Q: The target is a bacterial DUF3795 domain-containing protein.

Target sequence: MDTKSTITPKLIAPCGMNCGLCFHHLKDKDKCPGCLSGRMVNKRCLNCAIKLCKERKGDYCFDCDKFPCDRINHIDTRYKKRYGMSMLENLEIIKNKGMDYFLKQQKQKYVTSEGTYCVHDKKRY

Starting minibinder sequence: QTPAERAVIRFVERLLQEYTVPEAEAVLDGGNHDLITAYAARLGITRQEFDDTADARIDEVKRRRQ

Modelled complex:
Amino acid sequence: MDTKSTITPKLIAPCGMNCGLCFHHLKDKDKCPGCLSGRMVNKRCLNCAIKLCKERKGDYCFDCDKFPCDRINHIDTRYKKRYGMSMLENLEIIKNKGMDYFLKQQKQKYVTSEGTYCVHDKKRY
Amino acid sequence: QTPAERAVIRFVERLLQEYTVPEAEAVLDGGNHDLITAYAARLGITRQEFDDTADARIDEVKRRRQ
């Protein structure tokens, strides 16, 4: 019996990625726990410059005096174009309306009885 | 295709020898932003030009595996 993944605050990355919609979290084995979990993230994200950034004064990049920086603008542009997810839009909603509001919106949009939408392959898990 | 484009394609093909398509995409999806940006600069192209070439090859591979 598989329990469907839920989108929790731990799954929202400092960069604004909703990792609850990430293939590496949704796959069957070695599920990525999210960048804020305090555990080992997946191997491919260990060197992420945004995750490792020491200029952020809180959990999210909007807590940085230099926000939005080149790294955030690049990943936002790439994810909008390729996957339909804006990192900057996610961060702005969280900052202005709060995490609880953002999570409710994301669950309503992406989670159904058929599973959670994955932005990377457009399948449900 | 240009020498830079060939190098990007070779990079993607090497990734796909070691990784599944979703894993190779994770390398390109910004987890390695600084490293990829430096590599694009060494090739004499913009990061966007790197991404466009890499994405086209990835998308071609995805279509073949449908």

A: All structures and binding changes here are computational predictions, not measurements.

Q: What does changing the binder's proline 22 to aspartate do?

A: It is expected to help, and this mutant becomes the running best. In helix 2, Asp22 keeps the proline's contact with target Phe23 and its backbone hydrogen bond to target His24. Nearby, binder Glu25 now touches and hydrogen-bonds to target Tyr83, so the benefit may be indirect.

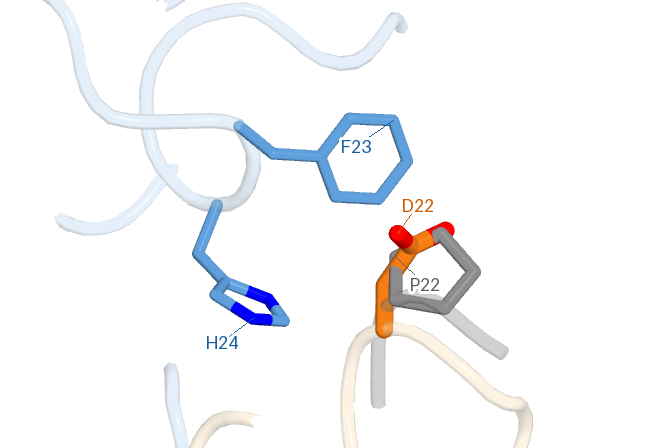
Binder proline 22 to aspartate beside target Phe23 and His24, with the old side chain gray, the new one orange and target residues blue. The close-ups each come from a single predicted structure, whose polar contacts are dashed; the text counts only contacts that most of the models share.

Q: With Asp22 in place, what about aspartate 29 to tryptophan?

A: That is predicted to diminish binding sharply. Binder Asp29, in helix 2, forms a salt bridge with target Arg78 and hydrogen bonds with target Tyr79 and Tyr83. The mutant cannot be placed reliably, perhaps because a bulky, uncharged ring suits this polar spot poorly.

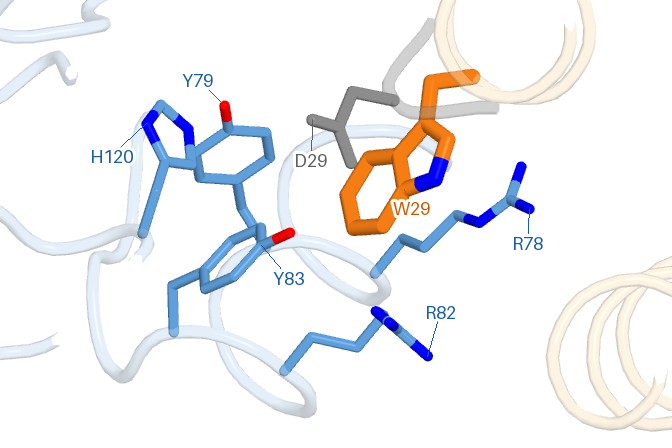
Binder aspartate 29 to tryptophan, with target Arg78, Tyr79, Arg82, Tyr83 and His120.

Q: How does asparagine 32 to leucine fare?

A: It outperforms the running best in silico and is carried forward. Neither side chain at this loop position holds a steady contact with the target. Elsewhere, binder Asp22 gains a hydrogen bond to target His24 and packing against target His24 and Arg44, while binder Glu25, Val27 and Leu28 each lose a contact. The loop may alter how helix 2 sits.

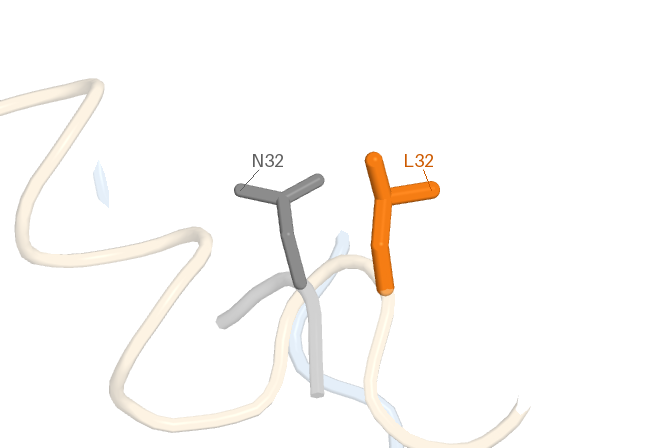
Binder asparagine 32 to leucine, with no target residue close enough to draw.

Q: And isoleucine 58 to tryptophan?

A: The replacement is computed to be strongly unfavorable. Both side chains, in helix 4, only graze target Arg82. Although other contacts appear, binder Asp22 loses its hydrogen bond to target His24 and its salt bridge with target Arg44, suggesting that the larger ring disturbs the fit from a distance.

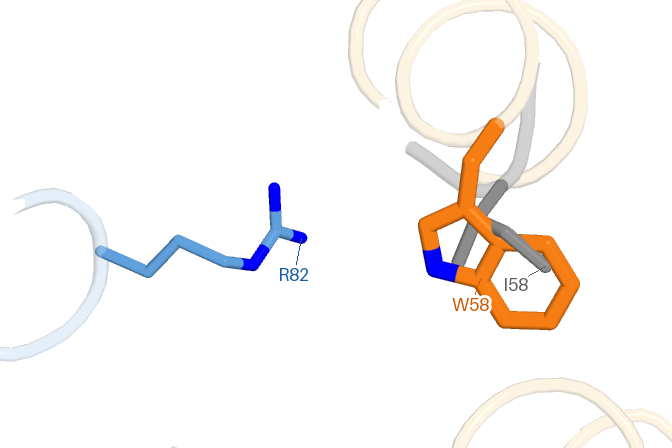
Binder isoleucine 58 to tryptophan, with target Arg82.

Q: What comes of aspartate 29 to leucine?

A: It is expected to hurt badly. In the running best, binder Asp29 pairs with target Arg44 and Arg78 and rests against target Ile75. Leucine has a similar branched shape but no charge to offer the arginines, which may be why no dependable bound arrangement emerges.

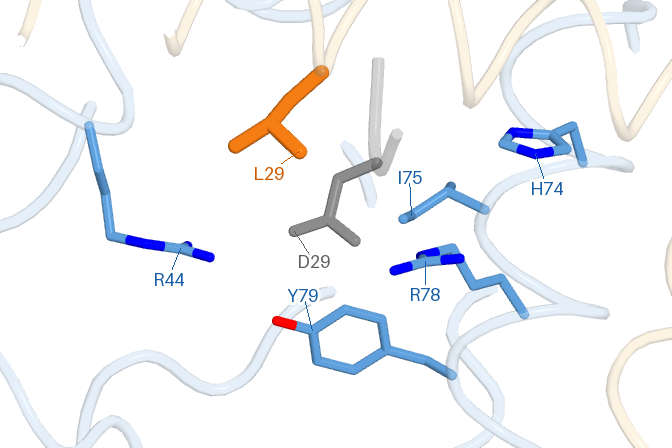
Binder aspartate 29 to leucine, overlaid on the earlier design's pose, with target Arg44, His74, Ile75, Arg78 and Tyr79.

Q: And aspartate 29 to asparagine?

A: This mutant underperforms in silico, though less severely. Binder Asn29 hydrogen-bonds to target Arg78 and lies against it and target Tyr79, but both salt bridges are gone, and binder Asp22 loses contacts too. Since asparagine is polar and nearly the same size, the negative charge itself seems to matter.

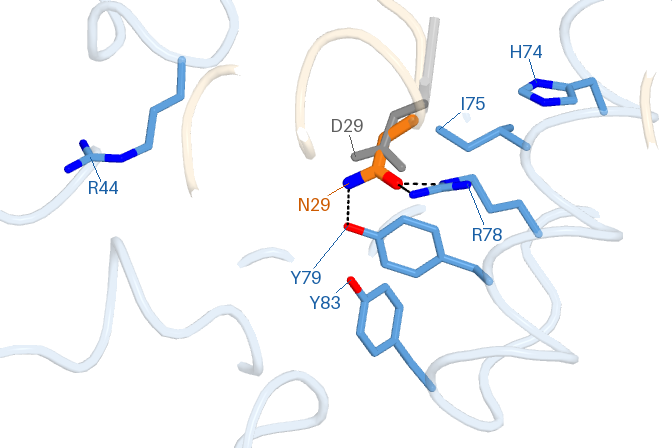
Binder aspartate 29 to asparagine, with target Arg44, His74, Ile75, Arg78, Tyr79 and Tyr83.

Q: What is the prediction for aspartate 51 to leucine?

A: Binding is predicted to diminish greatly. Binder Asp51, in helix 4, hydrogen-bonds to target His74, whereas leucine can only lean against the ring. Binder Glu23 also loses its salt bridge with target Lys43. New contacts, including a salt bridge from binder Arg47 to target Asp70, apparently do not make up for removing an acid from beside this basic surface.

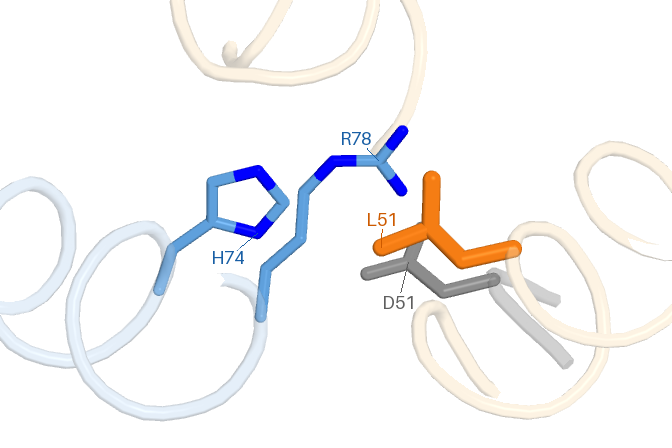
Binder aspartate 51 to leucine, with target His74 and Arg78.

Q: How about aspartate 29 to tyrosine?

A: It is computed to be highly unfavorable, and its placement is too uncertain for new contacts to be described. A plausible reason is that a large, neutral ring cannot stand in for the carboxylate that pairs with target Arg44 and Arg78.

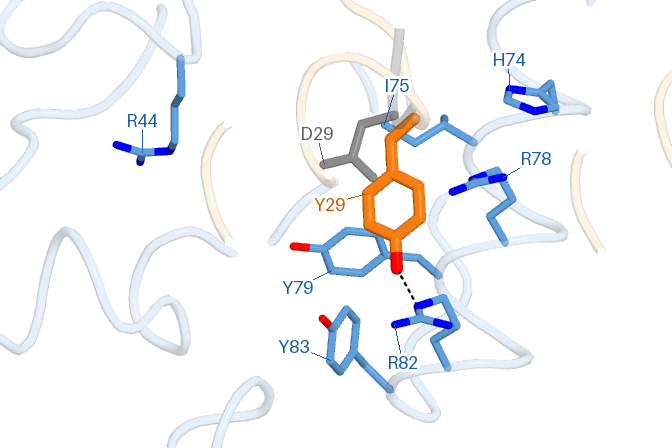
Binder aspartate 29 to tyrosine, with target residues including Arg44, Ile75, Arg78 and Tyr79.

Q: What happens with alanine 26 to isoleucine?

A: In silico, it underperforms by a wide margin. Binder Ala26, in helix 2, sits against target Arg44, while isoleucine meets target His24 and His120 instead. Some packing is added elsewhere, but binder Asp22 loses its hydrogen bond to target His24 and its salt bridge with target Arg44. The branched side chain may push these partners out of alignment.

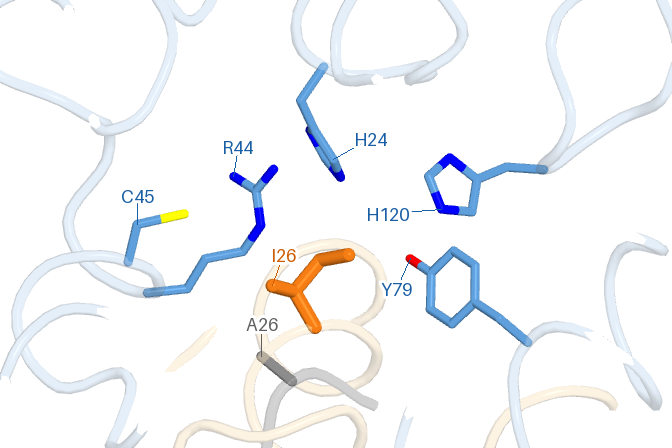
Binder alanine 26 to isoleucine, with target His24, Arg44, Cys45, Tyr79 and His120.

Q: And alanine 26 to lysine?

A: That one is expected to hurt. Binder Lys26 touches target Arg44 and Cys45 and hydrogen-bonds to target Tyr79, but the salt bridge between binder Asp29 and target Arg44 disappears. A long, positive side chain next to that arginine probably costs more than its new contacts return.

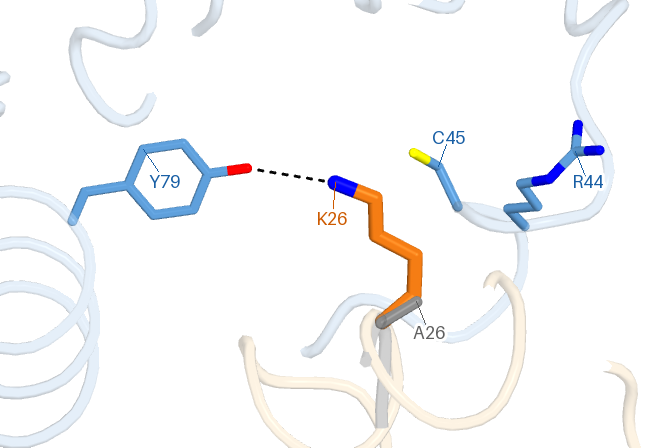
Binder alanine 26 to lysine, with target Arg44, Cys45 and Tyr79.

Q: What does arginine 57 to tyrosine do?

A: It is predicted to diminish binding. This helix 4 position has no lasting contact with the target before or after. Binder Asp22 stops packing against target Arg44, while binder Tyr19 and Asp29 gain contacts with target Lys43 and Tyr79, respectively. These mixed shifts do not clearly explain the result.

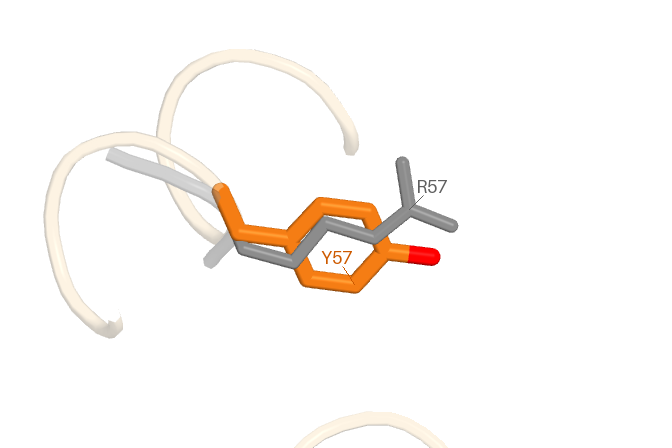
Binder arginine 57 to tyrosine, with no target residue near enough to show.

Q: How does alanine 26 to glycine compare?

A: It is predicted to boost binding greatly, and Gly26 joins Asp22 and Leu32 in the running best. Without alanine's methyl group, the position only brushes target Arg44. Binder Glu25 now settles against that arginine and forms a salt bridge with target Arg78, although binder Glu23 loses its bridge to target Lys43. Taken with isoleucine and lysine, this suggests that less bulk here lets neighboring acids approach the target's arginines more easily.

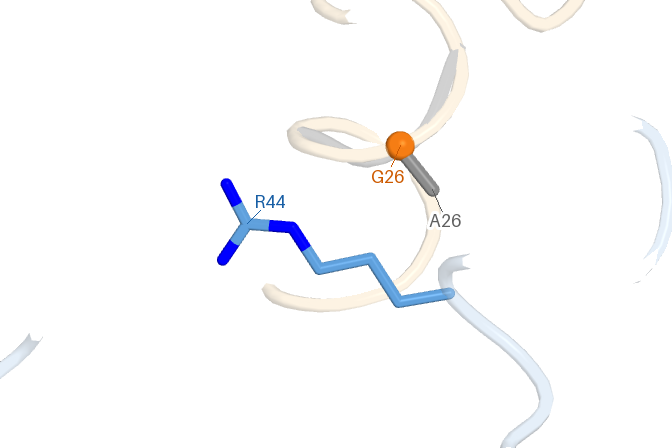
Binder alanine 26 to glycine, with target Arg44.

Q: On that design, what about threonine 53 to valine?

A: It is computed to be neutral, so threonine stays. Exchanging a hydroxyl for a methyl group probably matters little because neither residue at this helix 4 position steadily engages the target.

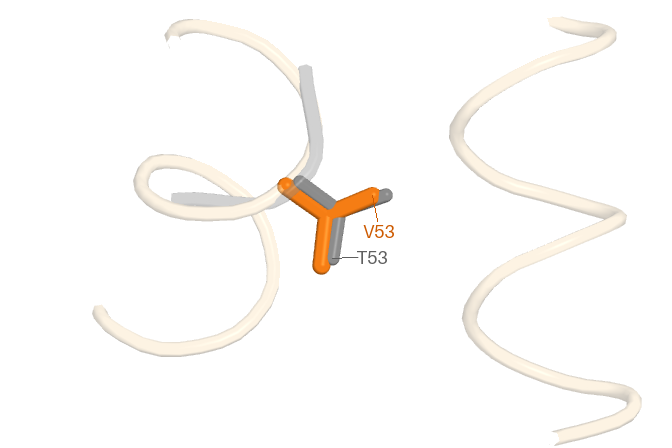
Binder threonine 53 to valine, with no target residue within drawing range.

Q: And glutamate 23 to glutamine?

A: No real change is expected, and the replacement is not kept. Both side chains, in helix 2, lie against target Lys43. The glutamate has no salt bridge there in the running best, so its charge appears dispensable.

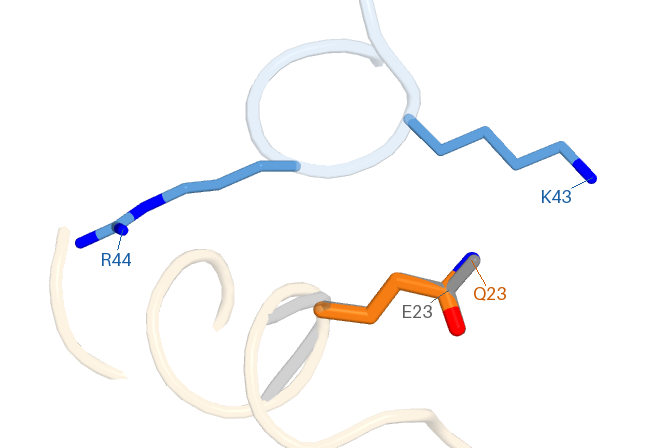
Binder glutamate 23 to glutamine, with target Lys43 and Arg44.

Q: What follows from valine 21 to isoleucine?

A: The mutant roughly matches the running best in silico and does not displace it. Neither residue at this helix 2 position makes a stable target contact, so the extra carbon seems to have nothing to add.

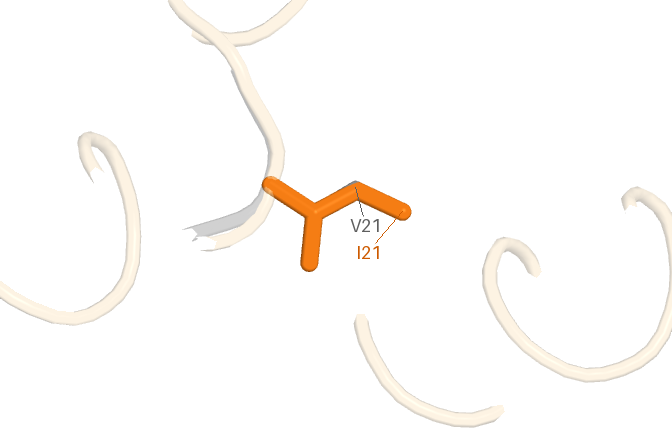
Binder valine 21 to isoleucine, with no target residue close enough to appear.

Q: How about glutamine 48 to serine?

A: Predicted binding stays about the same, and glutamine remains. Binder Gln48, in helix 4, skims target Thr77 and Lys81, while serine hydrogen-bonds to that lysine. Such a bond may gain little over the ones both groups could make with water.

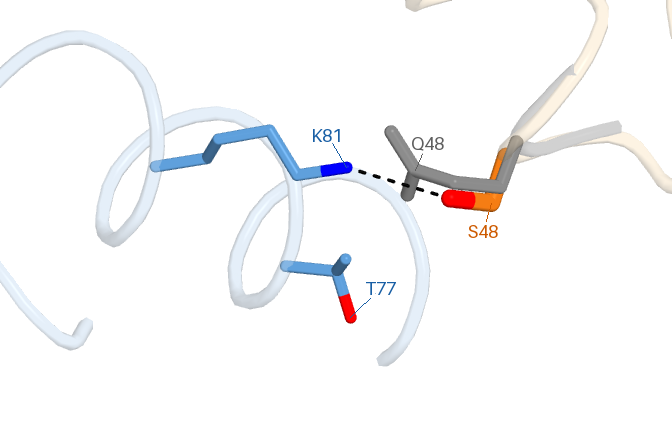
Binder glutamine 48 to serine, with target Thr77 and Lys81.

Q: What does aspartate 22 to proline, restoring the starting residue, do here?

A: It is computed to be unfavorable, so Asp22 stays. The aspartate hydrogen-bonds to target His24 and forms a salt bridge with target Arg44, whereas proline hardly reaches target Lys43 and Arg44. Binder Glu25 also loses its bridges to target Arg78 and Arg82, and binder Leu28 comes away from target Arg78. The acid may help seat this whole stretch of helix 2.

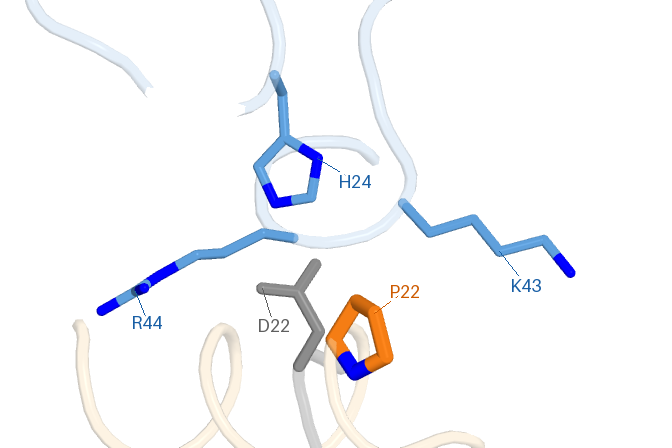
Binder aspartate 22 to proline, with target His24, Lys43 and Arg44.

Q: And threonine 37 to arginine?

A: It is expected to neither help nor hurt, and is not carried forward. Binder Thr37, in helix 3, scarcely meets target Asp70, while arginine reaches it and forms a salt bridge. However, target His74 loses its hydrogen bond with binder Asp51 and a backbone hydrogen bond with binder Asp29, so the gain and losses may cancel.

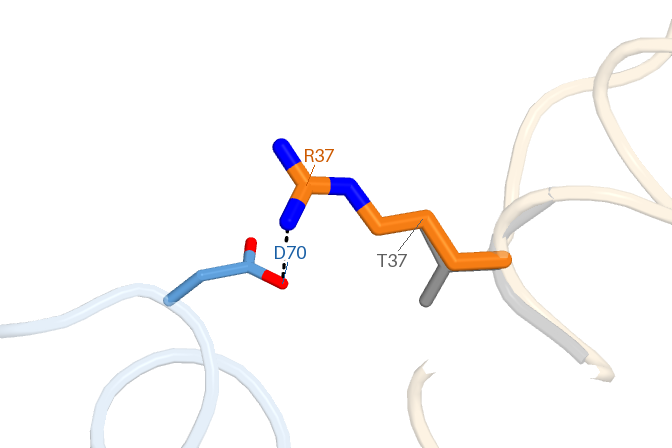
Binder threonine 37 to arginine, with target Asp70.

Q: Which design is best overall?

A: It is the one combining proline 22 to aspartate, asparagine 32 to leucine and alanine 26 to glycine. It far outperforms the starting design in silico, and its interface is predicted with confidence.

Final sequence: QTPAERAVIRFVERLLQEYTVDEAEGVLDGGLHDLITAYAARLGITRQEFDDTADARIDEVKRRRQ

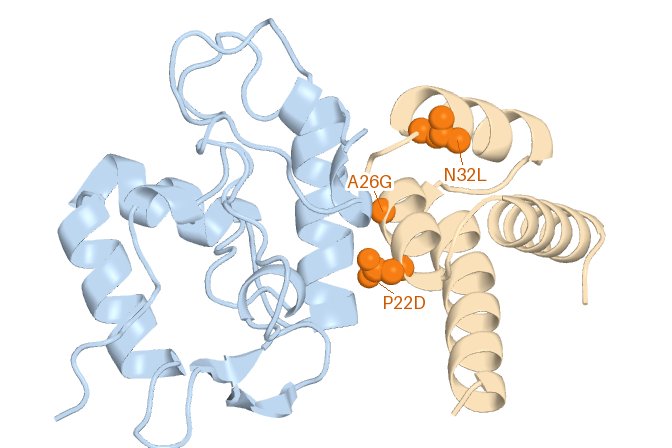
The whole final complex, with the target pale blue, the binder pale orange and the side chains that differ from the start as orange spheres.

Q: What does this target want from a binder?

A: The predictions favor an acidic face against the target's basic side chains. On binder helix 2, Asp22 pairs with target Arg44, Glu25 with target Arg78 and Arg82, and Asp29 with target Arg44 and Arg78. On binder helix 4, Asp51 hydrogen-bonds to target His74. Aspartate is preferred at binder positions 22, 29 and 51 over every alternative examined, with the fullest evidence at 29, where even asparagine falls short.

The modelled interface also joins binder Asp34 to target Arg71, binder Asp52 to target Lys81, and binder Asp55 and Asp59 to target Arg82, while binder His33 and Arg47 lie against target His74. No mutant tests these positions, so their individual weight is uncertain.

The predictions also favor glycine at binder position 26, apparently to leave room near target Arg44, and leucine at loop position 32, whose effect seems indirect. They disfavor hydrophobic or aromatic residues in place of the key aspartates, bulk or positive charge at 26, tyrosine at 57 and tryptophan at 58. Conservative replacements at 21, 23 and 53, and an added polar contact at 37 or 48, leave predicted binding about level. What they favor most is keeping the central acids paired, with space to reach their partners.